Substitutions in an antibody Fv modelled against an HMA domain-containing protein

The target is an HMA domain-containing protein: MKLFIYGTDIDTKKKEDSIRQLFNQDNNIINVSIDLEDVDNVLRIEATDITTEADIINKVKEKGFNCMELAD

The starting Fv, with heavy and light chains each numbered sequentially: VH: QVQLVQSGAEVKKPGASVKVSCKAFGYTFTDNLIHWVRQAPGQGLEWVGWIYPNDGITRYAQKFQGRVTMTRDTSISTAYMELSRLRSDDTAVYYCARRVVGGPNALDSWGQGTMVTVSS VL: DIQMTQSPSSVSASVGDRVTIACQASQYISKDLNWYQQRPGKAPQLLIYAADSLHSGVPSRFSGSGSGTDFTLTINSLQPEDFATYYCQQTYNGFWTFGGGTKLEIK

The two are predicted to dock like this:
């Protein structure tokens, strides 16, 4: 199992719903959460070991949103 | 045909431990999660946690943290749930259930249940 | 923990009736809600996932609706085999919780 964590521009419940529907149907996604109260709108994905960063980023872009690395 | 077959009923004293087994048939055991759910007599369902048999990673409900251990033996397609320091309110039917990774985020196949009775 | 409140706790209805069971989450859960049926002495069975998606083999008289905090299971044209307890369940935050159940009794 891999953990992917990104900041996003997913800042509304409607945008969250769209992303959850997409990822919950993906063959390799185990859990999805978005923290709308975080200033970075943090997306957390738990996935199978074959999942890549590109897989996650491309799905987020498919819905018209962006992923960004979190600042240290 | 997907089937989950659980071990038989157990009677335990308070303070003991119990280990329930769940053997999987008819699907790739390592590719899907096994959840554990319990039901006290005449009561509702209570989620205990899950194990991913592929790598052995687990998640437990906070109520059970420190008392539950979930394991698996991939060579015999069997998941286990061990509950320690048993109390009378742990008396319940314990179910294992499959969640298909990449399918619905839901429990689509259930074992027959294992009755665990804790009494002095 | 996200608490799931079902209402009513029990309902009595006749064959052919339309029955509605409600489930309310203590916080926003999107559409991450399932419904299960449990017949007496049996393990639960999945009916509906993702609030409104019918599981394979479930009769079309079952339907689900809702999003956010308020969800509904509807049985159109109640049949004798629908005598059971129904549970809702959230999957939103990775720590699953069930509703308290609704017992459906056939008159």
């Amino acid at each position: 199992m891999k953990l992917f964590i990104y900041g996003t521009d997913i800042d509304t419940k409607k945008k969250e719903d769209s992303i959850r529907q997409l990822f919950n149907q993906d063959n390799n996604i185990i859990n999805v959460s978005i923290d709308l109260e975080d200033v970075d709108n943090v997306l957390r994905i738990e996935a199978t070991d074959i999942t890549t960063e590109a897989d996650i980023i491309n799905k987020v872009k498919e819905k018209g949103f962006n992923c960004m690395e979190l600042a240290d | 045909q997907v089937q989950l077959v659980q071990s038989g009923a157990e009677v335990k004293k308070p303070g003991a431990s119990v280990k329930v087994s769940c053997k999987a048939f008819g699907y790739t055991f390592t590719d899907n999660l096994i959840h554990w759910v319990r039901q006290a007599p005449g009561q509702g369902l209570e989620w205990v946690g899950w194990i991913y048999p592929n790598d052995g990673i687990t998640r437990y409900a906070q109520k059970f943290q420190g008392r539950v251990t979930m394991t698996r033996d991939t060579s015999i397609s069997t998941a286990y749930m061990e509950l320690s320091r048993l109390r009378s309110d742990d008396t319940a039917v314990y179910y294992c259930a499959r969640r298909v990774v990449g399918g619905p985020n839901a429990l689509d196949s259930w074992g027959q249940g294992t009755m665990v009775t804790v009494s002095s | 923990d996200i608490q799931m409140t079902q209402s009513p706790s029990s309902v009595s209805a006749s064959v052919g009736d339309r029955v509605t069971i409600a489930c309310q989450a203590s916080q926003y859960i999107s559409k991450d809600l399932n419904w299960y049926q449990q017949r007496p002495g049996k393990a639960p069975q999945l009916l509906i996932y993702a609030a409104d998606s019918l599981h394979s083999g479930v009769p079309s008289r079952f339907s689900g609706s809702g999003s956010g905090t308020d969800f509904t299971l509807t049985i159109n044209s109640l049949q004798p085999e629908d005598f059971a307890t129904y549970y809702c369940q959230q999957t939103y935050n990775g720590f699953w919780t069930f509703g308290g159940g609704t017992k459906l009794e056939i008159k």

All structures and effects on binding described here come from computational models of the complex, not from measurement.

The first step, light-chain Asp32Asn, is predicted to be strongly deleterious relative to the starting Fv, its parent. Asp32, in CDR-L1, forms a salt bridge with target Arg20, whereas the variant cannot be placed reliably on the target. Asparagine keeps the shape but removes the charge, suggesting that the charge matters.

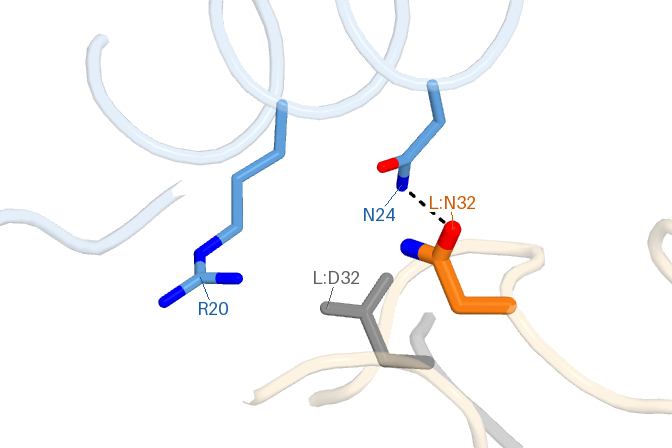
Light-chain Asp32Asn beside target Arg20 and Asn24, with the old side chain gray, the new one orange and target residues blue. Each close-up shows one of several predicted models, with close polar atoms joined by dashes; the description keeps to bonds found in a majority of the models.

Heavy-chain Gly102Ser + light-chain Tyr28Gln is expected to be a much weaker binder. Gly102, in CDR-H3, skims target residues Gln25 to Ile29, while Tyr28, in CDR-L1, rests against target Lys13 and hydrogen-bonds to target Asp17. No dependable binding mode emerges. Crowding at the glycine or loss of the aromatic ring could be responsible.

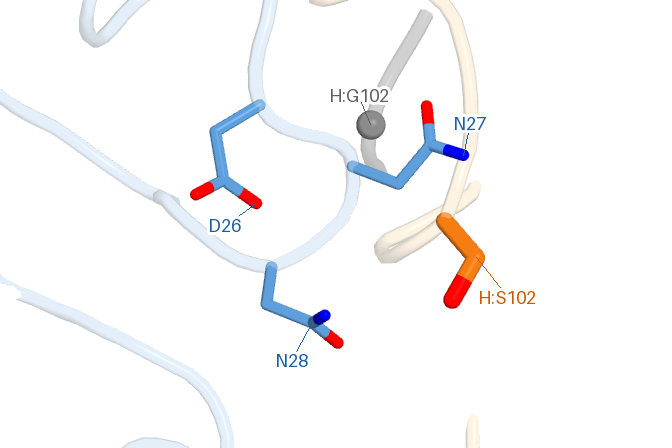
Heavy-chain Gly102Ser with target Asp26, Asn27 and Asn28.

Heavy-chain Val101Ser is predicted to be beneficial and gives the new parent. In CDR-H3, valine lies against target Ile30, whereas serine only grazes target Asn27, and the Fv shifts. Heavy-chain Trp50 takes up packing against Ile30, and heavy-chain Tyr52 moves from there to target Thr48. Heavy-chain Arg99 also leaves Ile30 and hydrogen-bonds to the backbone of target Asp26. The gain probably reflects this rearrangement more than any contact of the serine.

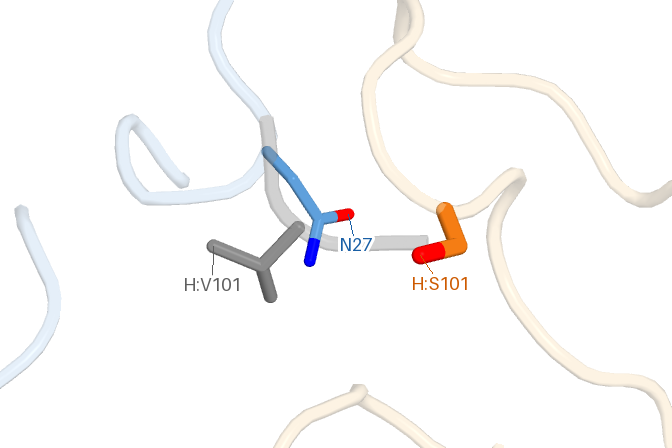
Heavy-chain Val101Ser near target Asn27, with the earlier binder superposed on the new pose.

Light-chain Tyr92Phe is predicted to destabilize the complex. This CDR-L3 tyrosine lies along target Arg20 and hydrogen-bonds to target Glu16. Phenylalanine preserves the packing and adds a hydrogen bond from its backbone to Arg20, but lacks the hydroxyl that reaches Glu16, the likely source of the penalty.

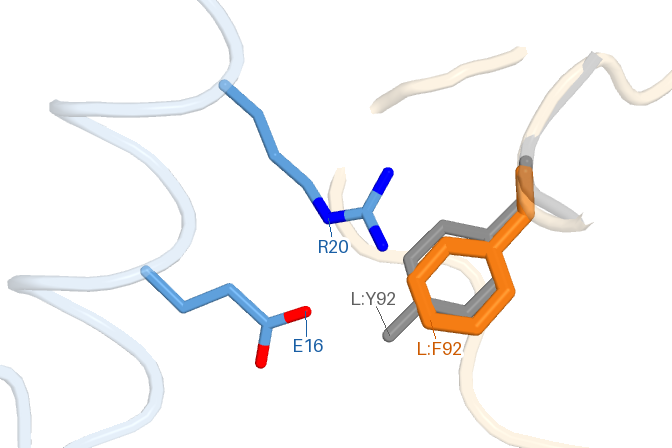
Light-chain Tyr92Phe with target Glu16 and Arg20.

With heavy-chain Arg59Asn, the Fv is expected to be a far weaker binder. Arg59, in CDR-H2, makes a salt bridge to Glu46 on a target strand, and the variant has no convincing placement. A short, neutral amide presumably supplies neither the reach nor the charge required.

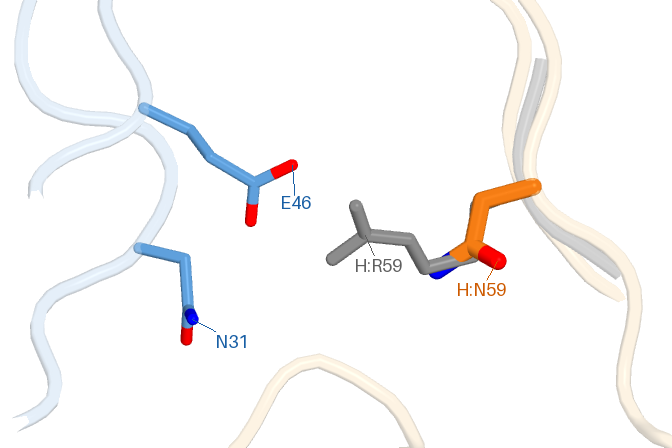
Heavy-chain Arg59Asn, superposed on the parent's pose, with target Asn31 and Glu46.

The next step, heavy-chain Asn32Asp + light-chain Tyr92Ile, is predicted to be highly deleterious. Asn32, in CDR-H1, hydrogen-bonds to target Asn27, and aspartate removes its donor group. Isoleucine lacks the ring and hydroxyl with which Tyr92 engages target Arg20 and Glu16. The modelled complex is uncertain, and either change may contribute.

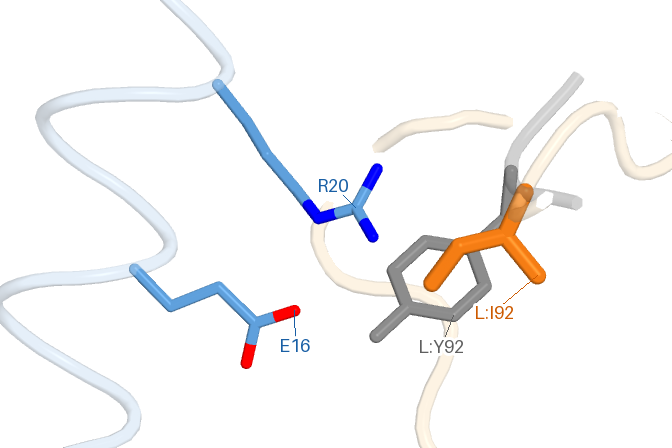
Light-chain Tyr92Ile with target Glu16 and Arg20.

Light-chain Tyr28Thr is predicted to destabilize the complex severely. The variant finds no reliable orientation. Although threonine retains a hydroxyl, it is probably too short to cover Lys13 and reach Asp17 on the target helix as tyrosine does.

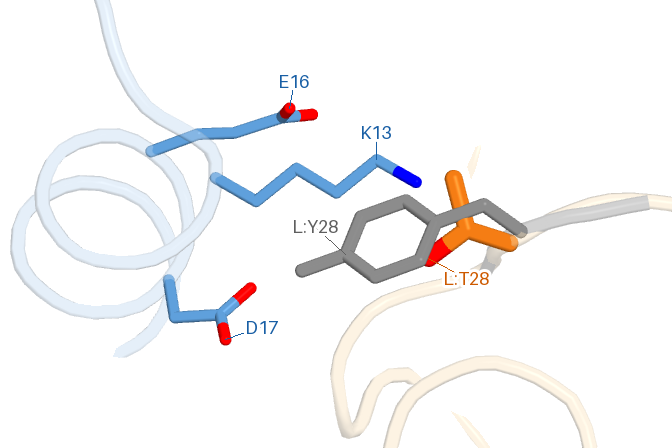
Light-chain Tyr28Thr, overlaid on the parent's pose, with target Lys13, Glu16 and Asp17.

A much weaker binder is expected from heavy-chain Gly103Glu. This CDR-H3 glycine lightly touches target Asn24 to Asn27, and the variant's position cannot be assigned with confidence. A new negative charge near target Asp26 may be unfavorable, although the contacts do not establish this.

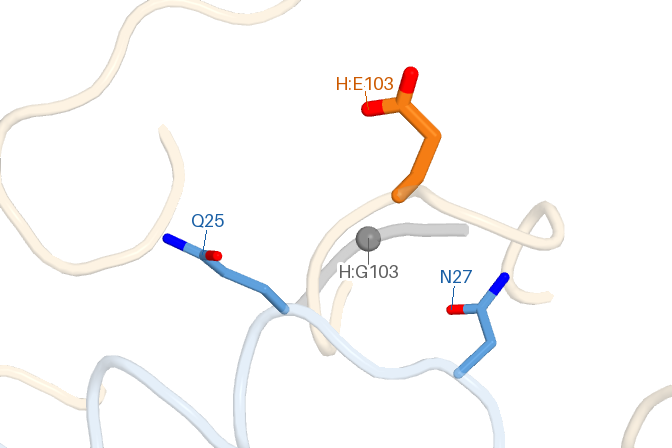
Heavy-chain Gly103Glu with target Gln25 and Asn27.

Heavy-chain Asp55Glu is predicted to stabilize the complex and is carried forward. The CDR-H2 aspartate hydrogen-bonds to the backbone of target Met1 and sits near the like-charged target Asp49. Glutamate keeps both features, but also packs against Asp49 and hydrogen-bonds to its backbone. The extra methylene appears to allow contacts that outweigh the repulsion.

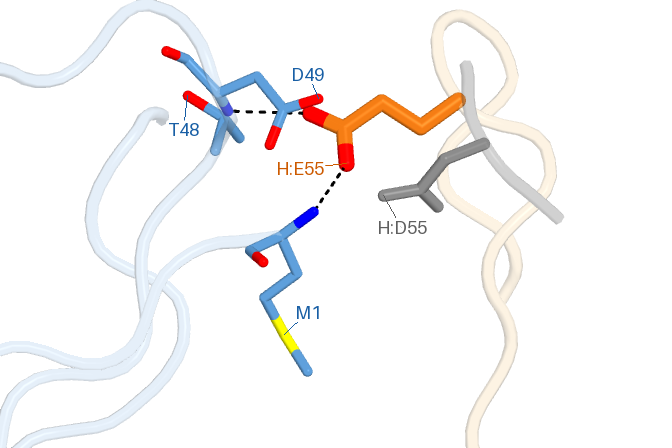
Heavy-chain Asp55Glu with target Met1, Thr48 and Asp49.

Light-chain Asp32Glu + Tyr92Leu is predicted to be strongly deleterious. In the parent, Asp32 pairs with target Arg20 and hydrogen-bonds to target Asn24, while Tyr92 engages target Glu16 and Arg20. Lengthening the acid and removing the phenol alters two partners of the same arginine, which may explain why no credible complex is obtained.

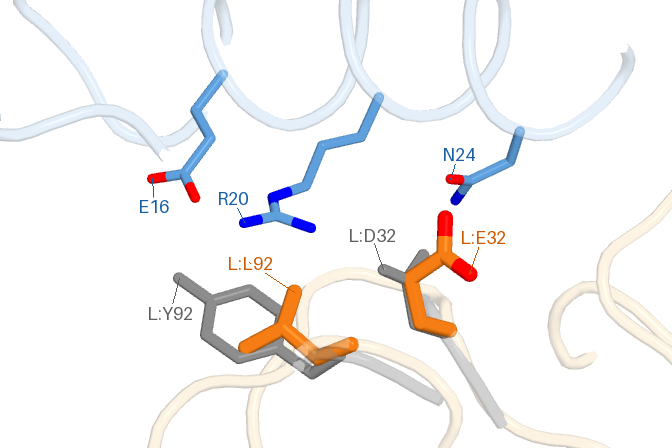
Light-chain Asp32Glu + Tyr92Leu, superposed on the parent's pose, with target Glu16, Arg20 and Asn24.

Heavy-chain Ser101Val + Gly103Gln is expected to be a stronger binder and becomes the parent. Both positions touch the target only lightly, before and after, and the contact changes fall on their neighbors. Heavy-chain Pro104 gains packing against target Asn24 and Gln25. Heavy-chain Arg99 exchanges hydrogen bonds to the target backbone at Asn24, Asp26 and Ile29 for bonding at Asn27. CDR-H3 seems to settle differently, though neither substitution can be credited alone. That glutamine is accommodated hints that size alone does not account for the Gly103Glu result.

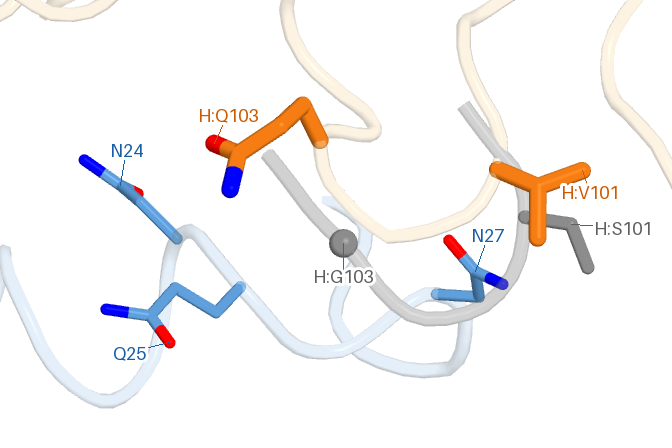
Heavy-chain Ser101Val + Gly103Gln with target Asn24, Gln25 and Asn27.

Heavy-chain Glu55Trp is predicted to destabilize the complex greatly. Tryptophan still lies against target Asp49 and hydrogen-bonds to it, but the glutamate's bonds to the target backbone at Met1 and Asp49 are gone. Relieving the charge repulsion apparently does not compensate.

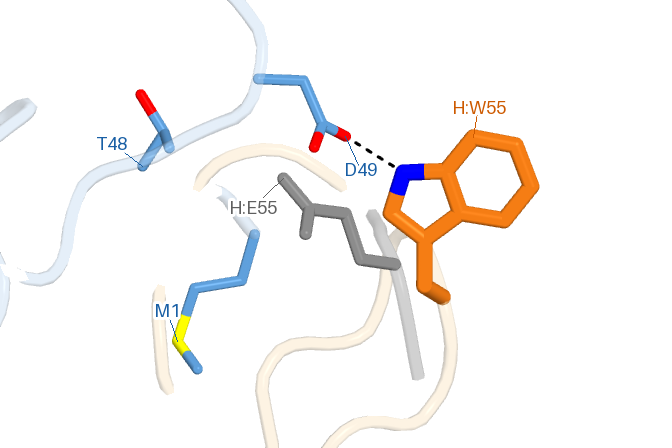
Heavy-chain Glu55Trp with target Met1, Thr48 and Asp49.

At the same position, heavy-chain Glu55Ile is expected to give a far weaker binder. Isoleucine makes nonpolar contact with target Met1, but its side chain cannot hydrogen-bond, a plausible cause of the loss. Heavy-chain Arg99 also ceases to pack against target Asn27.

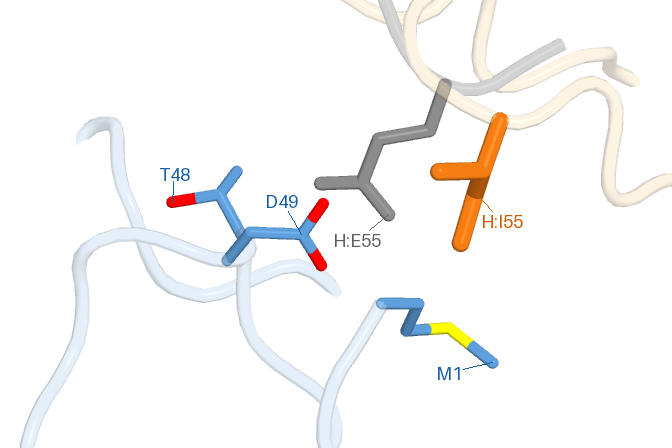
Heavy-chain Glu55Ile with target Met1, Thr48 and Asp49.

Heavy-chain Glu55Phe is likewise predicted to be highly deleterious. Phenylalanine retains only the packing against target Asp49. Together, the variants at this position suggest that hydrogen bonding to the target backbone matters more than hydrophobic bulk.

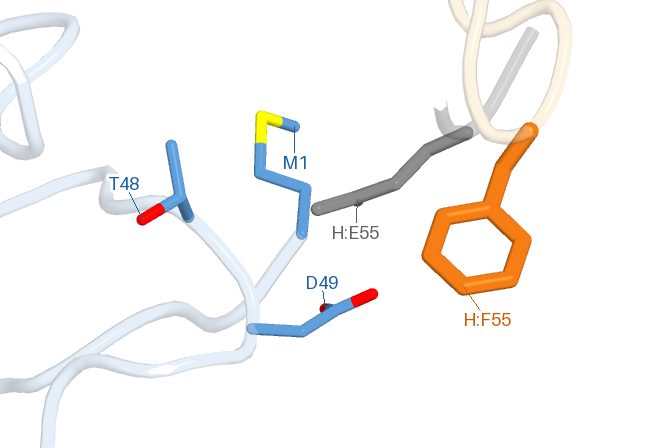
Heavy-chain Glu55Phe with target Met1, Thr48 and Asp49.

For light-chain Tyr92Glu, a large destabilization of the complex is predicted. No trustworthy binding geometry results. Glutamate could in principle pair with target Arg20, but it removes the ring lying there and puts an acid near target Glu16, both probably costly.

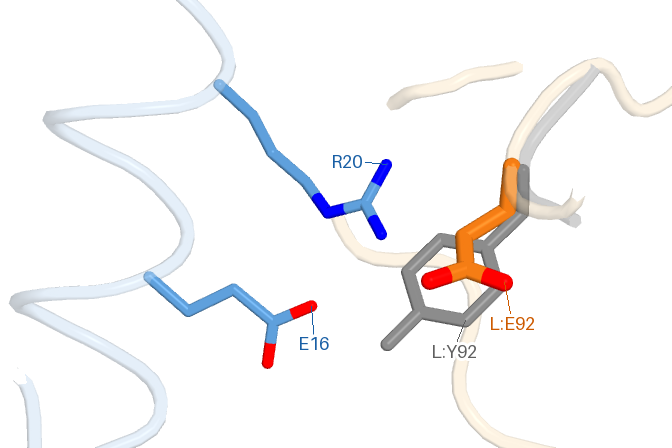
Light-chain Tyr92Glu, overlaid on the parent's pose, with target Glu16 and Arg20.

Heavy-chain Asn105Leu + light-chain Asp32Glu is expected to be a much weaker binder. Glu32 maintains the salt bridge to target Arg20 and the hydrogen bond to target Asn24. In CDR-H3, leucine replaces the hydrogen bond from Asn105 to Asn24 with simple packing. That lost bond is a possible cause, but strain from the longer acid cannot be excluded.

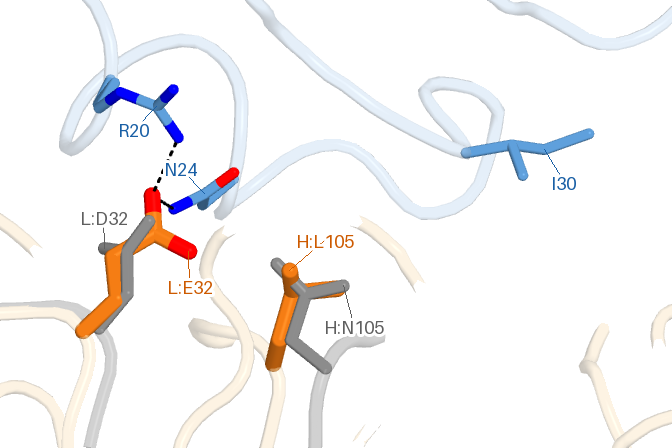
Heavy-chain Asn105Leu + light-chain Asp32Glu with target Arg20, Asn24 and Ile30.

Heavy-chain Tyr52Asp is predicted to destabilize the complex sharply. This CDR-H2 tyrosine rests against target Thr48, and the variant has no well-defined placement. Aspartate probably cannot replace the ring's surface and may be repelled by target Asp49.

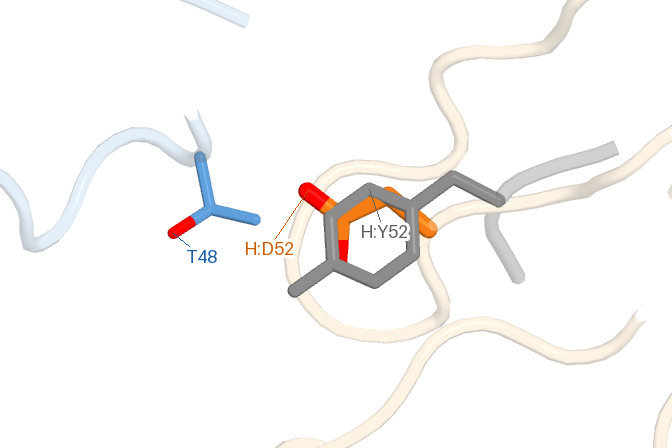
Heavy-chain Tyr52Asp with target Thr48.

Light-chain Asn93Ser is predicted to be deleterious. Either residue at this CDR-L3 position merely brushes target Asn31, so direct contacts do not explain the result. Neighboring light-chain Tyr92 loses the hydrogen bond from its backbone to target Arg20, suggesting an effect on loop shape.

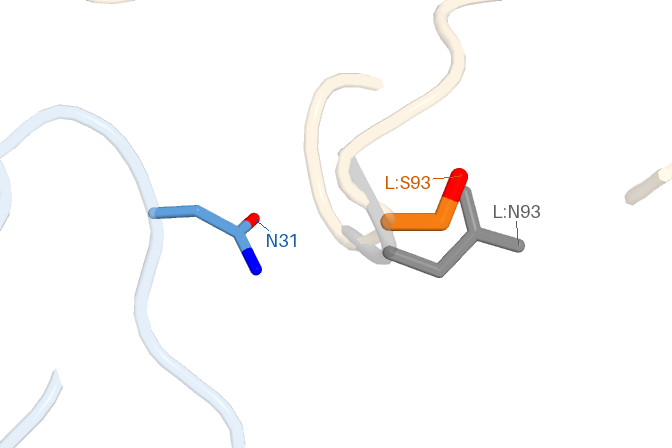
Light-chain Asn93Ser with target Asn31.

The best design differs from the start by heavy-chain Asp55Glu + Gly103Gln, position 101 having returned to valine. It is expected to be a much stronger binder than the start, and its interface is modelled with moderate confidence.

Its sequence is: VH: QVQLVQSGAEVKKPGASVKVSCKAFGYTFTDNLIHWVRQAPGQGLEWVGWIYPNEGITRYAQKFQGRVTMTRDTSISTAYMELSRLRSDDTAVYYCARRVVGQPNALDSWGQGTMVTVSS VL: DIQMTQSPSSVSASVGDRVTIACQASQYISKDLNWYQQRPGKAPQLLIYAADSLHSGVPSRFSGSGSGTDFTLTINSLQPEDFATYYCQQTYNGFWTFGGGTKLEIK

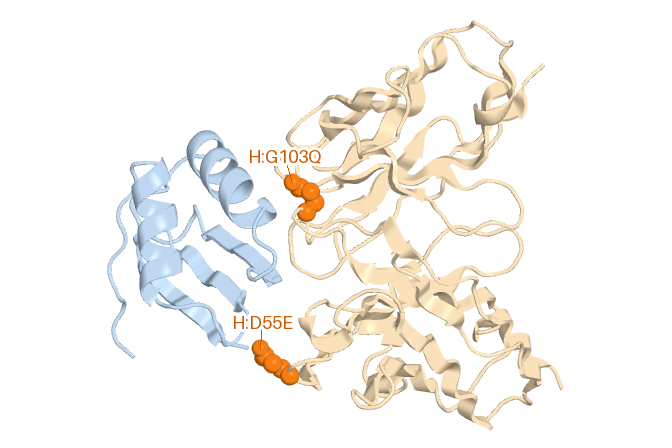
The final complex, with the target pale blue, the binder pale orange and side chains that differ from the start as orange spheres.

Against the target's helical residues, the predictions favor light-chain Tyr28 at target Lys13 and Asp17, light-chain Tyr92 at target Glu16 and Arg20, and an acidic light-chain Asp32 paired with that arginine. In the heavy chain, they favor a long, basic Arg59 for target Glu46, aromatic Trp50 and Tyr52 against target Ile30 and Thr48, and Glu55 to reach the target backbone at Met1 and Asp49. In the preferred CDR-H3, Val101 and Gln103 occur together, while Arg99, Gly102, Pro104 and Asn105 meet target Asn24 to Asn27. The predictions disfavor neutralizing either salt bridge, replacing the contacting tyrosines, and placing a hydrophobic residue at heavy-chain position 55 or glutamate at heavy-chain position 103.